Designing a minibinder for the mRNA interferase MazF

The chosen site on MazF from Halobacteria mixes oily and aromatic side chains with loops rich in acidic residues. A binder has to cover the nonpolar surface while giving any polar group it buries a partner to replace water. The structures and binding outcomes described here are all computed, and none has been measured.

Target sequence: MSSVSRGDVVWVTFPDPDDIPDEEFENPHPAVVVQNDTRNQRYDTTIVAPLTTSQDSPEEFADVAVPSTSEGVEEDSIAKLGMLSTVSVPGRIMDQSENSDVWKMGELSASKMNEIEARLEVLLGIA

Starting binder, 65 residues: SLYAMTPEELRAEIRRLEAELKALGDDKVVNAQGRVLPKKMRGFAQILYLLDKARRILAEKLAAQ

The predicted pose of the binder on its target:
Amino acid sequence: MSSVSRGDVVWVTFPDPDDIPDEEFENPHPAVVVQNDTRNQRYDTTIVAPLTTSQDSPEEFADVAVPSTSEGVEEDSIAKLGMLSTVSVPGRIMDQSENSDVWKMGELSASKMNEIEARLEVLLGIA
Amino acid sequence: SLYAMTPEELRAEIRRLEAELKALGDDKVVNAQGRVLPKKMRGFAQILYLLDKARRILAEKLAAQ
């Protein structure tokens, strides 16, 4: 079983509408791994922030712009840090087998992950 | 709805999704980080998701026979 790494952009399957009537996201949905790598390597769960394609400006404090010109995303996106989710890696992150070329879309740059970390510190009441 | 399909309908849908996956996978680009990925990455990922779901549902229906 492959581990994910902090900053990985992955495809996540959230609960199916046929299983849970009031789902929040269409499946599959892109997300960025924000959990530290010590925990990513030790446990089968990780913490992700969903990535949306914004129609509006990311004026919310919990929204971080993720431009596709510099980051490993398909199109300009917003990381939604107010919507963190703990997910099962083998159960919810798209096929991580060696035969799948698409389980990982890319990764965020170190500078973008530093920006996200700074926002998370404030959102979580640490700083 | 995939759940409403018979096993034969599911087999046909799986064949359709496999063909669509191949078509989307043949049109690739190199992203900003040097990864070779389907140009229509969201659509490709959605077809992969639907294929996995259809295969699981088919297996469930066959096990219930």

Each step mutates the parent, the best design so far, and is compared with it. Mutated residues always belong to the binder, and the partners they touch belong to the target.

Step 1. Asn31, in the binder's first strand, hydrogen-bonds to the target's Met105 backbone, and Lys53, in its second helix, forms a salt bridge with Asp16. What do Asn31→Met and Lys53→Arg do?

Result: Predicted binding is weaker, with no reliable pose. Arginine keeps the charge while methionine gives up the polar amide, so position 31 is the likelier cause.

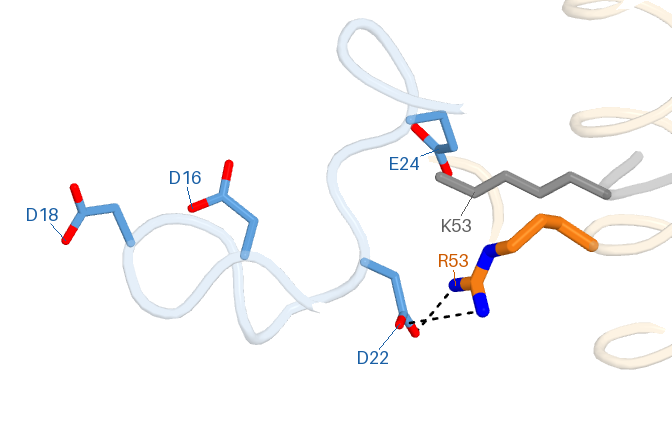
Lys53→Arg near the target's Asp16 and Asp22, with the old side chain gray, the new one orange and target residues blue. These views use one predicted model apiece and draw its polar contacts as dashes; only those that persist from model to model count as bonds in the text.

Step 2. Tyr49, in the second helix, lies against the target's Thr13, Asn27 and Pro28 and hydrogen-bonds to Asp16. How does Tyr49→Arg fare with Asn31→Asp, at the Met105 contact?

Result: The variant comes out far behind in the prediction and cannot be placed confidently. Aspartate lacks asparagine's hydrogen-bond donor and arginine lacks tyrosine's ring; either loss could matter.

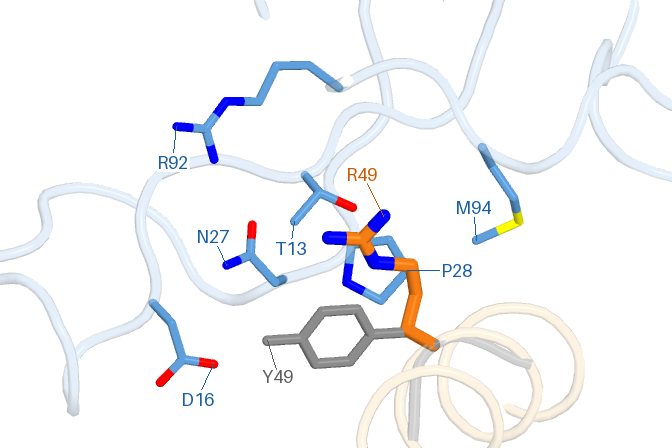
Tyr49→Arg, laid onto the parent's pose, near the target's Thr13, Asp16 and Pro28.

Step 3. Tyr3, near the binder's N-terminus, rests on the target's Asp18, while Asp52 in the second helix has no steady partner. What follows from Tyr3→Arg and Asp52→Arg?

Result: Predicted affinity increases, and this becomes the parent. Arg52 forms a salt bridge with the target's Asp95 and hydrogen-bonds to its backbone; Arg3 has no lasting contact. The pose shifts, bringing the binder's Pro38, Met41 and Phe44 onto the target's Trp103. Swapping an acid for a base beside Asp95 probably helps, though the mutations are not separated.

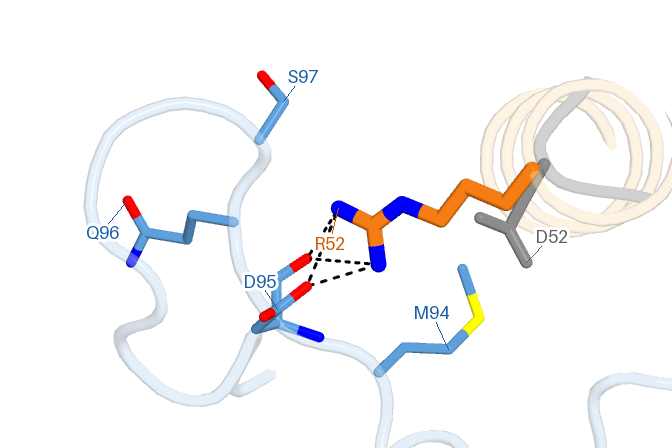
Asp52→Arg beside the target's Met94, Asp95 and Gln96.

Step 4. Along the second helix, Arg42 leans on the target's Trp11, Gln46 grazes Asn27 and Pro28, and Tyr49 bonds to Asp16. What about Arg42→Leu, Gln46→Gly and Tyr49→Phe?

Result: Predicted affinity is much lower, and the pose is uncertain. Phenylalanine removes the bonding hydroxyl, and glycine may loosen the helix.

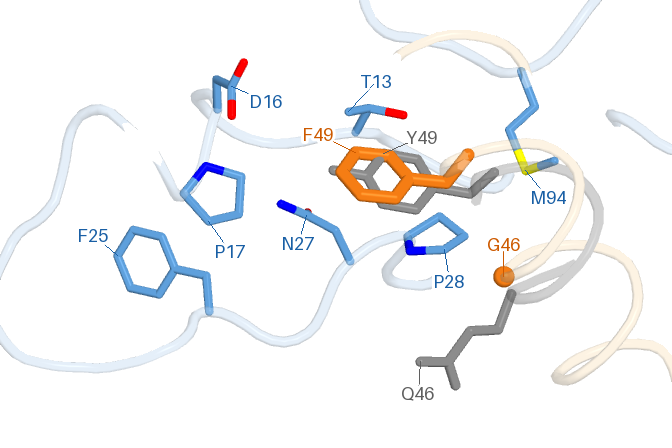
Tyr49→Phe and Gln46→Gly near the target's Asp16, Asn27 and Pro28.

Step 5. In the same helix, Ala45 sits against the target's Trp11 and Trp103, Leu50 brushes Asp22, and Arg52 pairs with Asp95. How do Ala45→Gly, Leu50→Ala and Arg52→Glu compare?

Result: The design ranks far lower in the prediction, without a dependable pose. Glycine takes away nonpolar surface, and glutamate would likely repel Asp95.

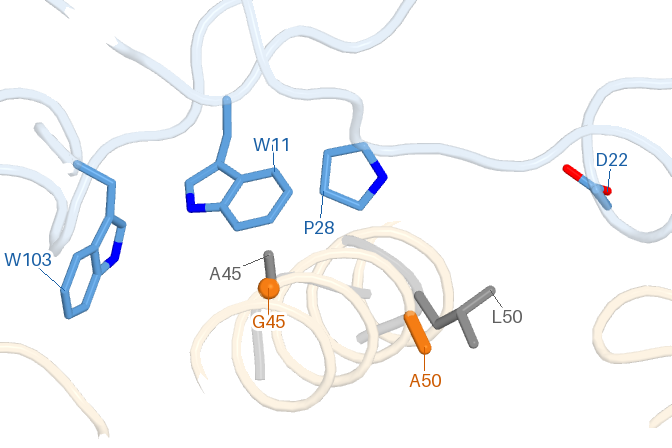
Ala45→Gly and Leu50→Ala with the target's Trp11, Trp103 and Asp22.

Step 6. Ala45 meets both target tryptophans, Gln46 skims Asn27 and Pro28, and Arg52 holds Asp95. What is the effect of Ala45→Pro, Gln46→Thr and Arg52→Lys?

Result: Predicted binding is much weaker, and no pose is trustworthy. Lysine preserves the charge, so suspicion falls first on proline, which disrupts helical hydrogen bonding.

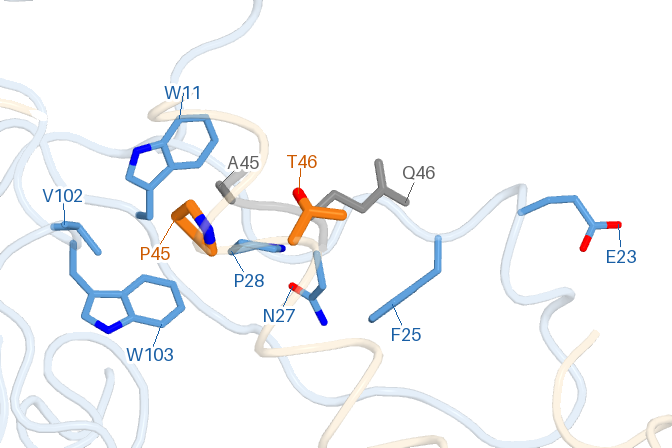
Ala45→Pro and Gln46→Thr near the target's Trp11, Pro28 and Trp103.

Step 7. In this parent, Asn31 only brushes the target's Met105, the loop residue Gln33 bonds to the Glu107 backbone, and Arg52 pairs with Asp95. Where do Asn31→Leu, Gln33→Tyr and Arg52→Asn lead?

Result: Predicted affinity decreases sharply, leaving the placement unresolved. Losing Gln33's amide and Arg52's charge together may strip polar anchors from separate parts of the site.

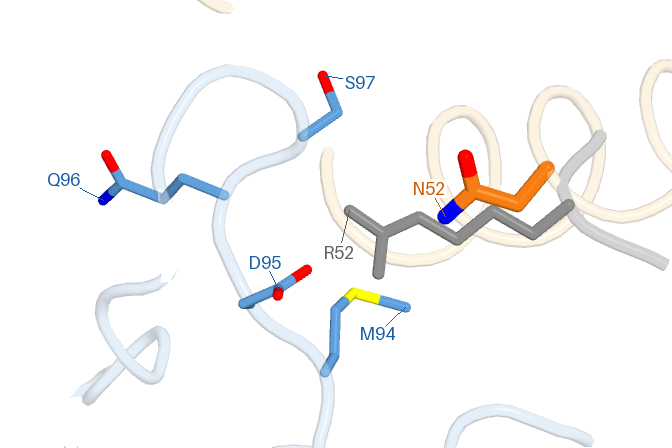
Arg52→Asn beside the target's Met94 and Asp95.

Step 8. The binder's Leu2 lightly touches the target's Asp22, and its loop residue Asp27 has no steady partner. What do Leu2→Met and Asp27→Asn change?

Result: Predicted affinity is about the same, and the parent stays. Neither new residue engages the target. The binder's Tyr49 loses its bond to Asp16, so that bond alone does not appear decisive.

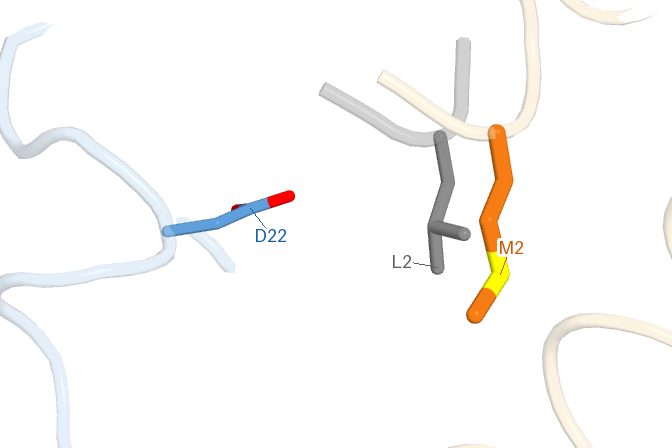
Leu2→Met near the target's Asp22.

Step 9. Leu37, in the binder's second strand, covers the target's Met105, while Tyr49 spans Thr13, Asp16, Asn27 and Pro28. How do Leu37→Phe and Tyr49→Phe fare?

Result: The pair comes out behind in the prediction. Phe37 hardly reaches Met105, Phe49 keeps only Pro28, and the binder's Lys53 loses its salt bridge to Asp16. The fit seems to loosen at both positions.

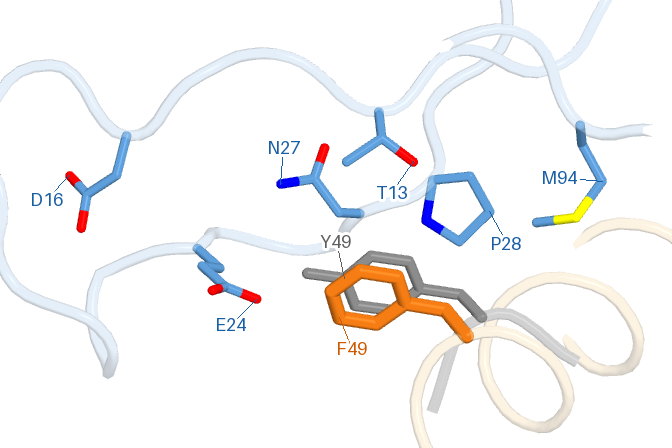
Tyr49→Phe among the target's Thr13, Asp16, Asn27 and Pro28.

Step 10. Ser1 makes no steady contact, whereas Tyr49 both packs and bonds to the target's Asp16. What happens with Ser1→Arg and Tyr49→Met?

Result: Predicted binding is weaker. Arg1 finds no partner, and Met49 retains the packing on Thr13, Asn27 and Pro28 without the hydrogen bond. Tyrosine's ring and hydroxyl together probably suit this partly polar patch better.

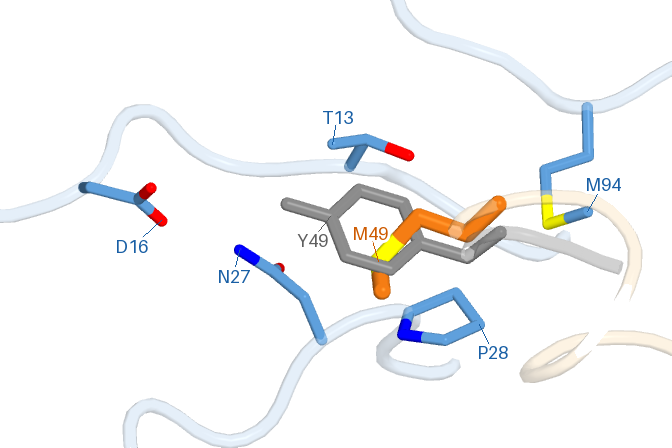
Tyr49→Met with the target's Thr13, Asp16 and Pro28.

Step 11. Leu2 and Leu50 graze the target's Asp22, and Lys53 bridges Asp16 and Asp22. What comes of Leu2→Arg, Leu50→Tyr and Lys53→Trp?

Result: Predicted affinity is lower. Arg2 still only grazes Asp22, Tyr50 lies on the target's Phe25, and Trp53 rests on Ile20 and Pro21. The new packing apparently fails to repay the lost salt bridges and Tyr49's lost bond to Asp16.

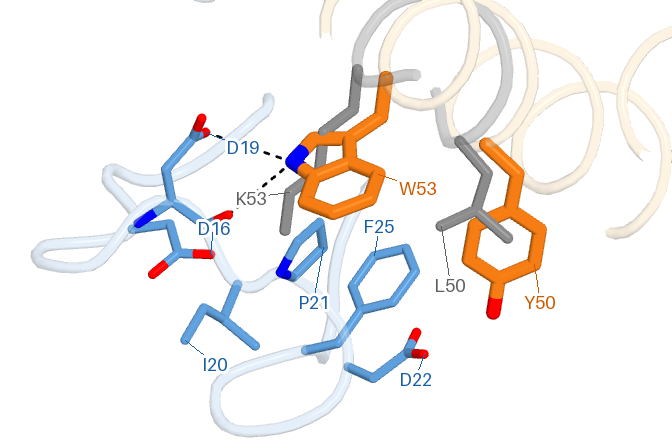
Lys53→Trp and Leu50→Tyr by the target's Ile20, Pro21, Asp22 and Phe25.

Step 12. Leu2 skims the target's Asp22, Arg42 lies on Trp11, and Tyr49 bonds to Asp16. How does the combination Leu2→Glu, Arg42→Asp and Tyr49→Phe rank?

Result: It ranks lower in the prediction. Glu2 has no partner, the short Asp42 scarcely reaches Trp11, and Phe49 packs without bonding to Asp16. Added negative charge may also suit this acidic surface poorly.

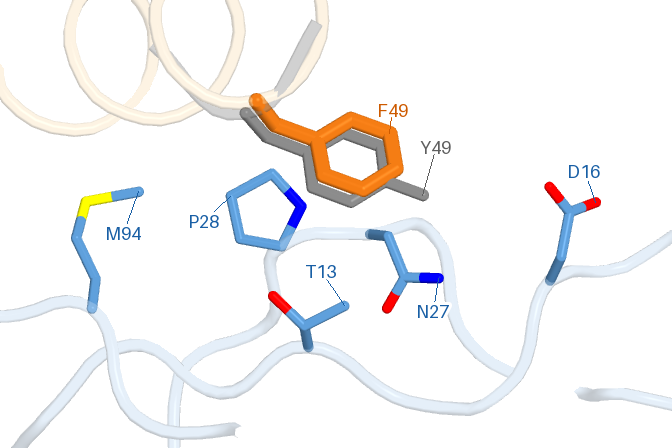
Tyr49→Phe near the target's Asp16, Asn27 and Pro28.

Step 13. The loop residue Lys39 brushes the target's Glu74, and Ala45 contacts Trp11 and Trp103. What do Lys39→Leu and Ala45→Arg bring?

Result: Predicted affinity falls steeply, and the model settles on no clear pose. Burying a charge at position 45 is a plausible cause.

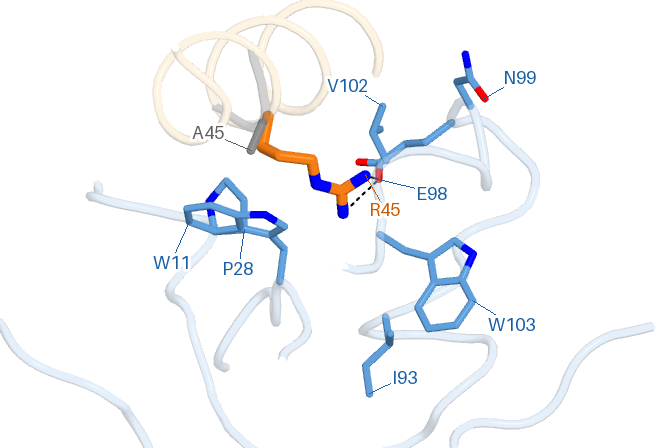
Ala45→Arg near the target's Trp11, Pro28 and Trp103.

Step 14. Leu2 grazes the target's Asp22, Phe44 in the second helix packs against Trp103, and Arg52 grips Asp95. What about Leu2→Ile, Phe44→Val and Arg52→Met?

Result: Predicted binding is weaker, and the pose moves. Ile2 brushes Asp18, while Val44 and Met52 have no steady partners. Valine is probably too short to reach Trp103, and methionine cannot form a salt bridge.

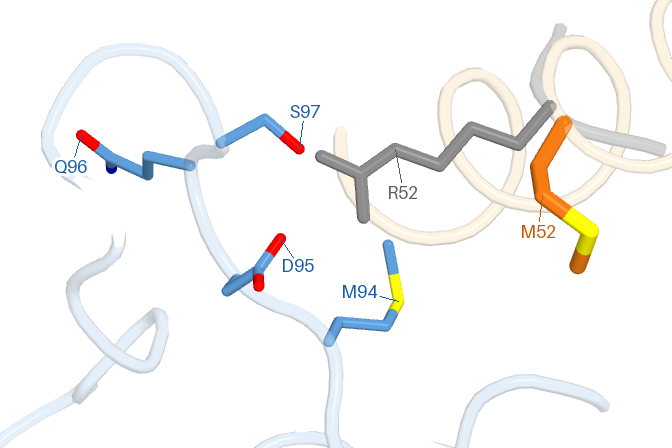
Arg52→Met beside the target's Met94 and Asp95.

Step 15. Arg35, in the second strand, packs against the target's Lys104 despite their like charges, and Ala45 touches both tryptophans. How do Arg35→Glu and Ala45→Gly fare?

Result: They come out far behind in the prediction, with no convincing pose. Glutamate might have paired with Lys104, but the target's Glu74 is also nearby. Gly45, shared with step 5, could equally be responsible.

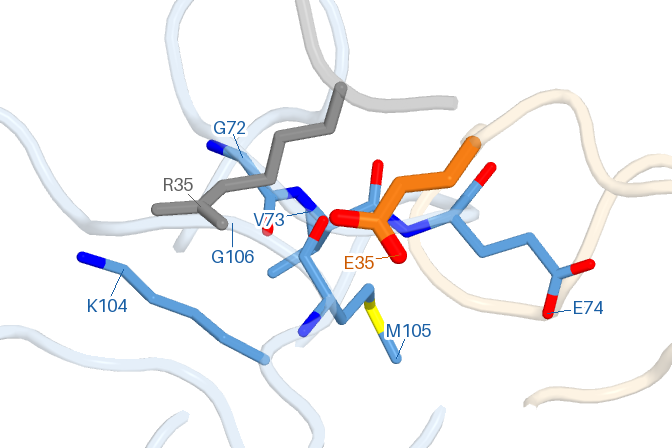
Arg35→Glu, laid onto the parent's pose, near the target's Glu74 and Lys104.

Step 16. Leu37 rests on the target's Met105, and Tyr49 touches Thr13, Asp16, Asn27 and Pro28. What follows from Leu37→Tyr and Tyr49→Leu?

Result: Predicted affinity decreases. Tyr37 keeps Met105, but Leu49 gives up Asp16 and Asn27. The binder's Ala45 also trades both tryptophans for Pro28 and Met94, suggesting that the helix sits less well.

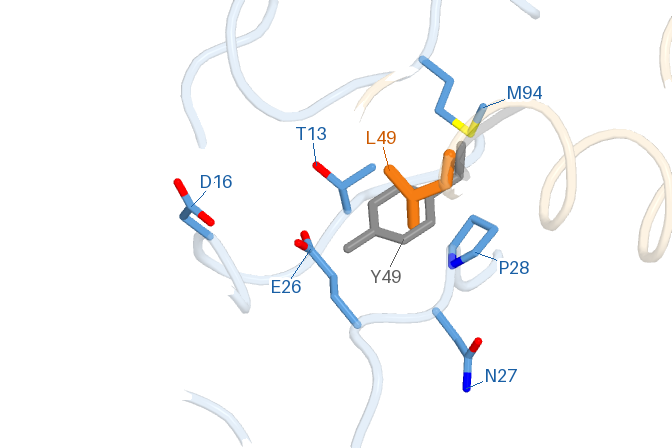
Tyr49→Leu among the target's Thr13, Asp16, Asn27 and Pro28.

Step 17. Leu2 skims the target's Asp22, Gly43 in the second helix has no steady partner, and Ala45 meets Trp11 and Trp103. What is the effect of Leu2→Met, Gly43→Ala and Ala45→Met?

Result: Predicted binding is much stronger, and this becomes the parent. Met45 reaches the target's Trp11, Pro28, Met94 and Trp103, and the binder's Arg42 gains a contact with Pro30. The flexible, nonpolar methionine probably fills space that alanine leaves empty. Met2 and Ala43 make no steady contact, though alanine may stabilize the helix, so the credit cannot go to one mutation.

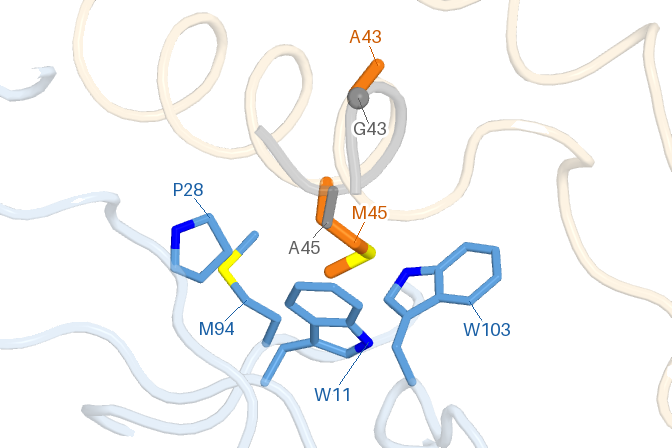
Ala45→Met and Gly43→Ala with the target's Trp11, Pro28, Met94 and Trp103.

Step 18. Leu37 covers the target's Met105, Met45 nestles among Trp11, Pro28, Met94 and Trp103, and Tyr49 bonds to Asp16. How do Leu37→Met, Met45→Phe and Tyr49→Phe compare?

Result: The variant ranks far lower in the prediction. Met37 adds a contact with Trp103, but Phe45 misses Pro28, Phe49 cannot bond to Asp16, and the binder's Met41 leaves Trp11. A rigid ring at 45 may fit the pocket less well than methionine.

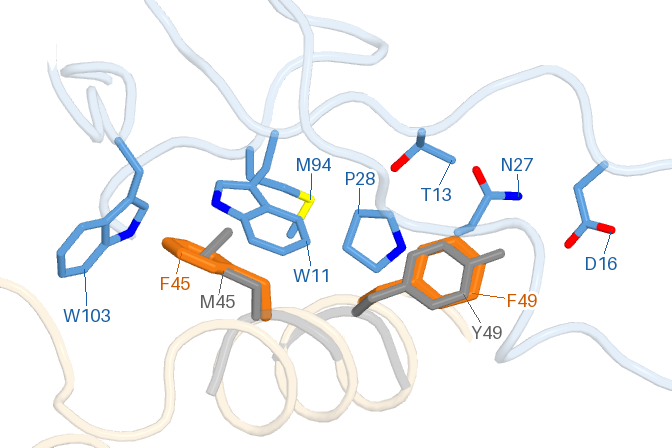
Tyr49→Phe and Met45→Phe with the target's Trp11, Asp16, Pro28 and Trp103.

Step 19. Phe44 lies against the target's Trp103, and Met45 occupies the pocket beside it. What do Phe44→Trp and Met45→Arg do?

Result: Predicted affinity is much lower, and the pose shifts. Trp44 lands on the target's Val102, while Arg45 keeps Trp11 and Pro28 but loses Met94 and Trp103. As in step 13, a charge seems ill suited to this nonpolar pocket.

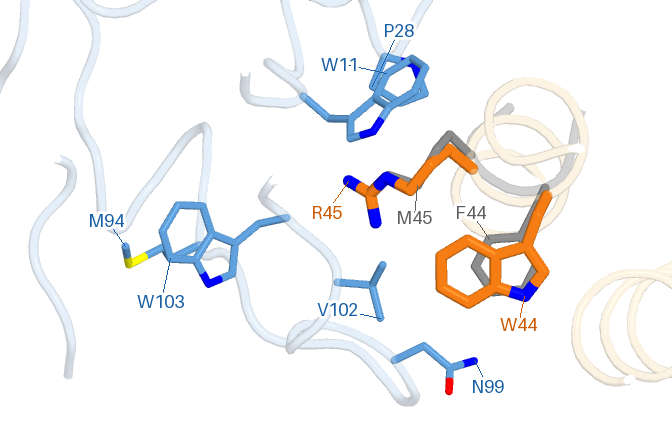
Met45→Arg and Phe44→Trp near the target's Trp11, Met94, Val102 and Trp103.

The best design is that of step 17, carrying Leu2→Met, Tyr3→Arg, Gly43→Ala, Ala45→Met and Asp52→Arg. It comes out far ahead of the start in the prediction, with a confidently modelled interface in which Arg3 now forms a salt bridge with the target's Asp18.

Final binder: SMRAMTPEELRAEIRRLEAELKALGDDKVVNAQGRVLPKKMRAFMQILYLLRKARRILAEKLAAQ

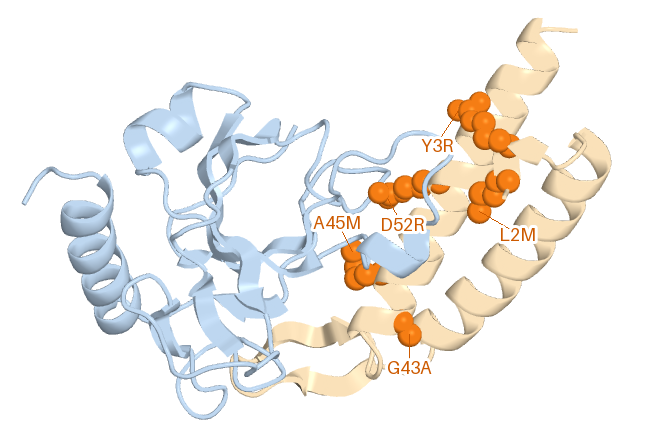
The final complex, with the target pale blue, the binder pale orange and side chains that differ from the start as orange spheres.

The predictions favor a nonpolar center on the binder's second helix. Position 45 does best with flexible methionine against the target's Trp11, Pro28, Met94 and Trp103, flanked by the binder's Met41, Phe44 and Leu48, with the long Arg42 lying on Trp11 and Pro30. Around this center they favor partners for the target's acids: tyrosine at 49, packing while bonding to Asp16, arginine at 52 for Asp95, and lysine at 53 for Asp16 and Asp22. In the binder's strand region, they favor keeping the amides of Asn31 and Gln33 for the target backbone at Met105 and Glu107, along with Arg35 on Lys104 and Leu37 on Met105.

The predictions argue against glycine, proline, arginine or phenylalanine at 45, replacing Tyr49, removing positive charge at 52 or 53, and adding acids that face this surface. Since every step combines mutations, these preferences are inferences from the overall pattern.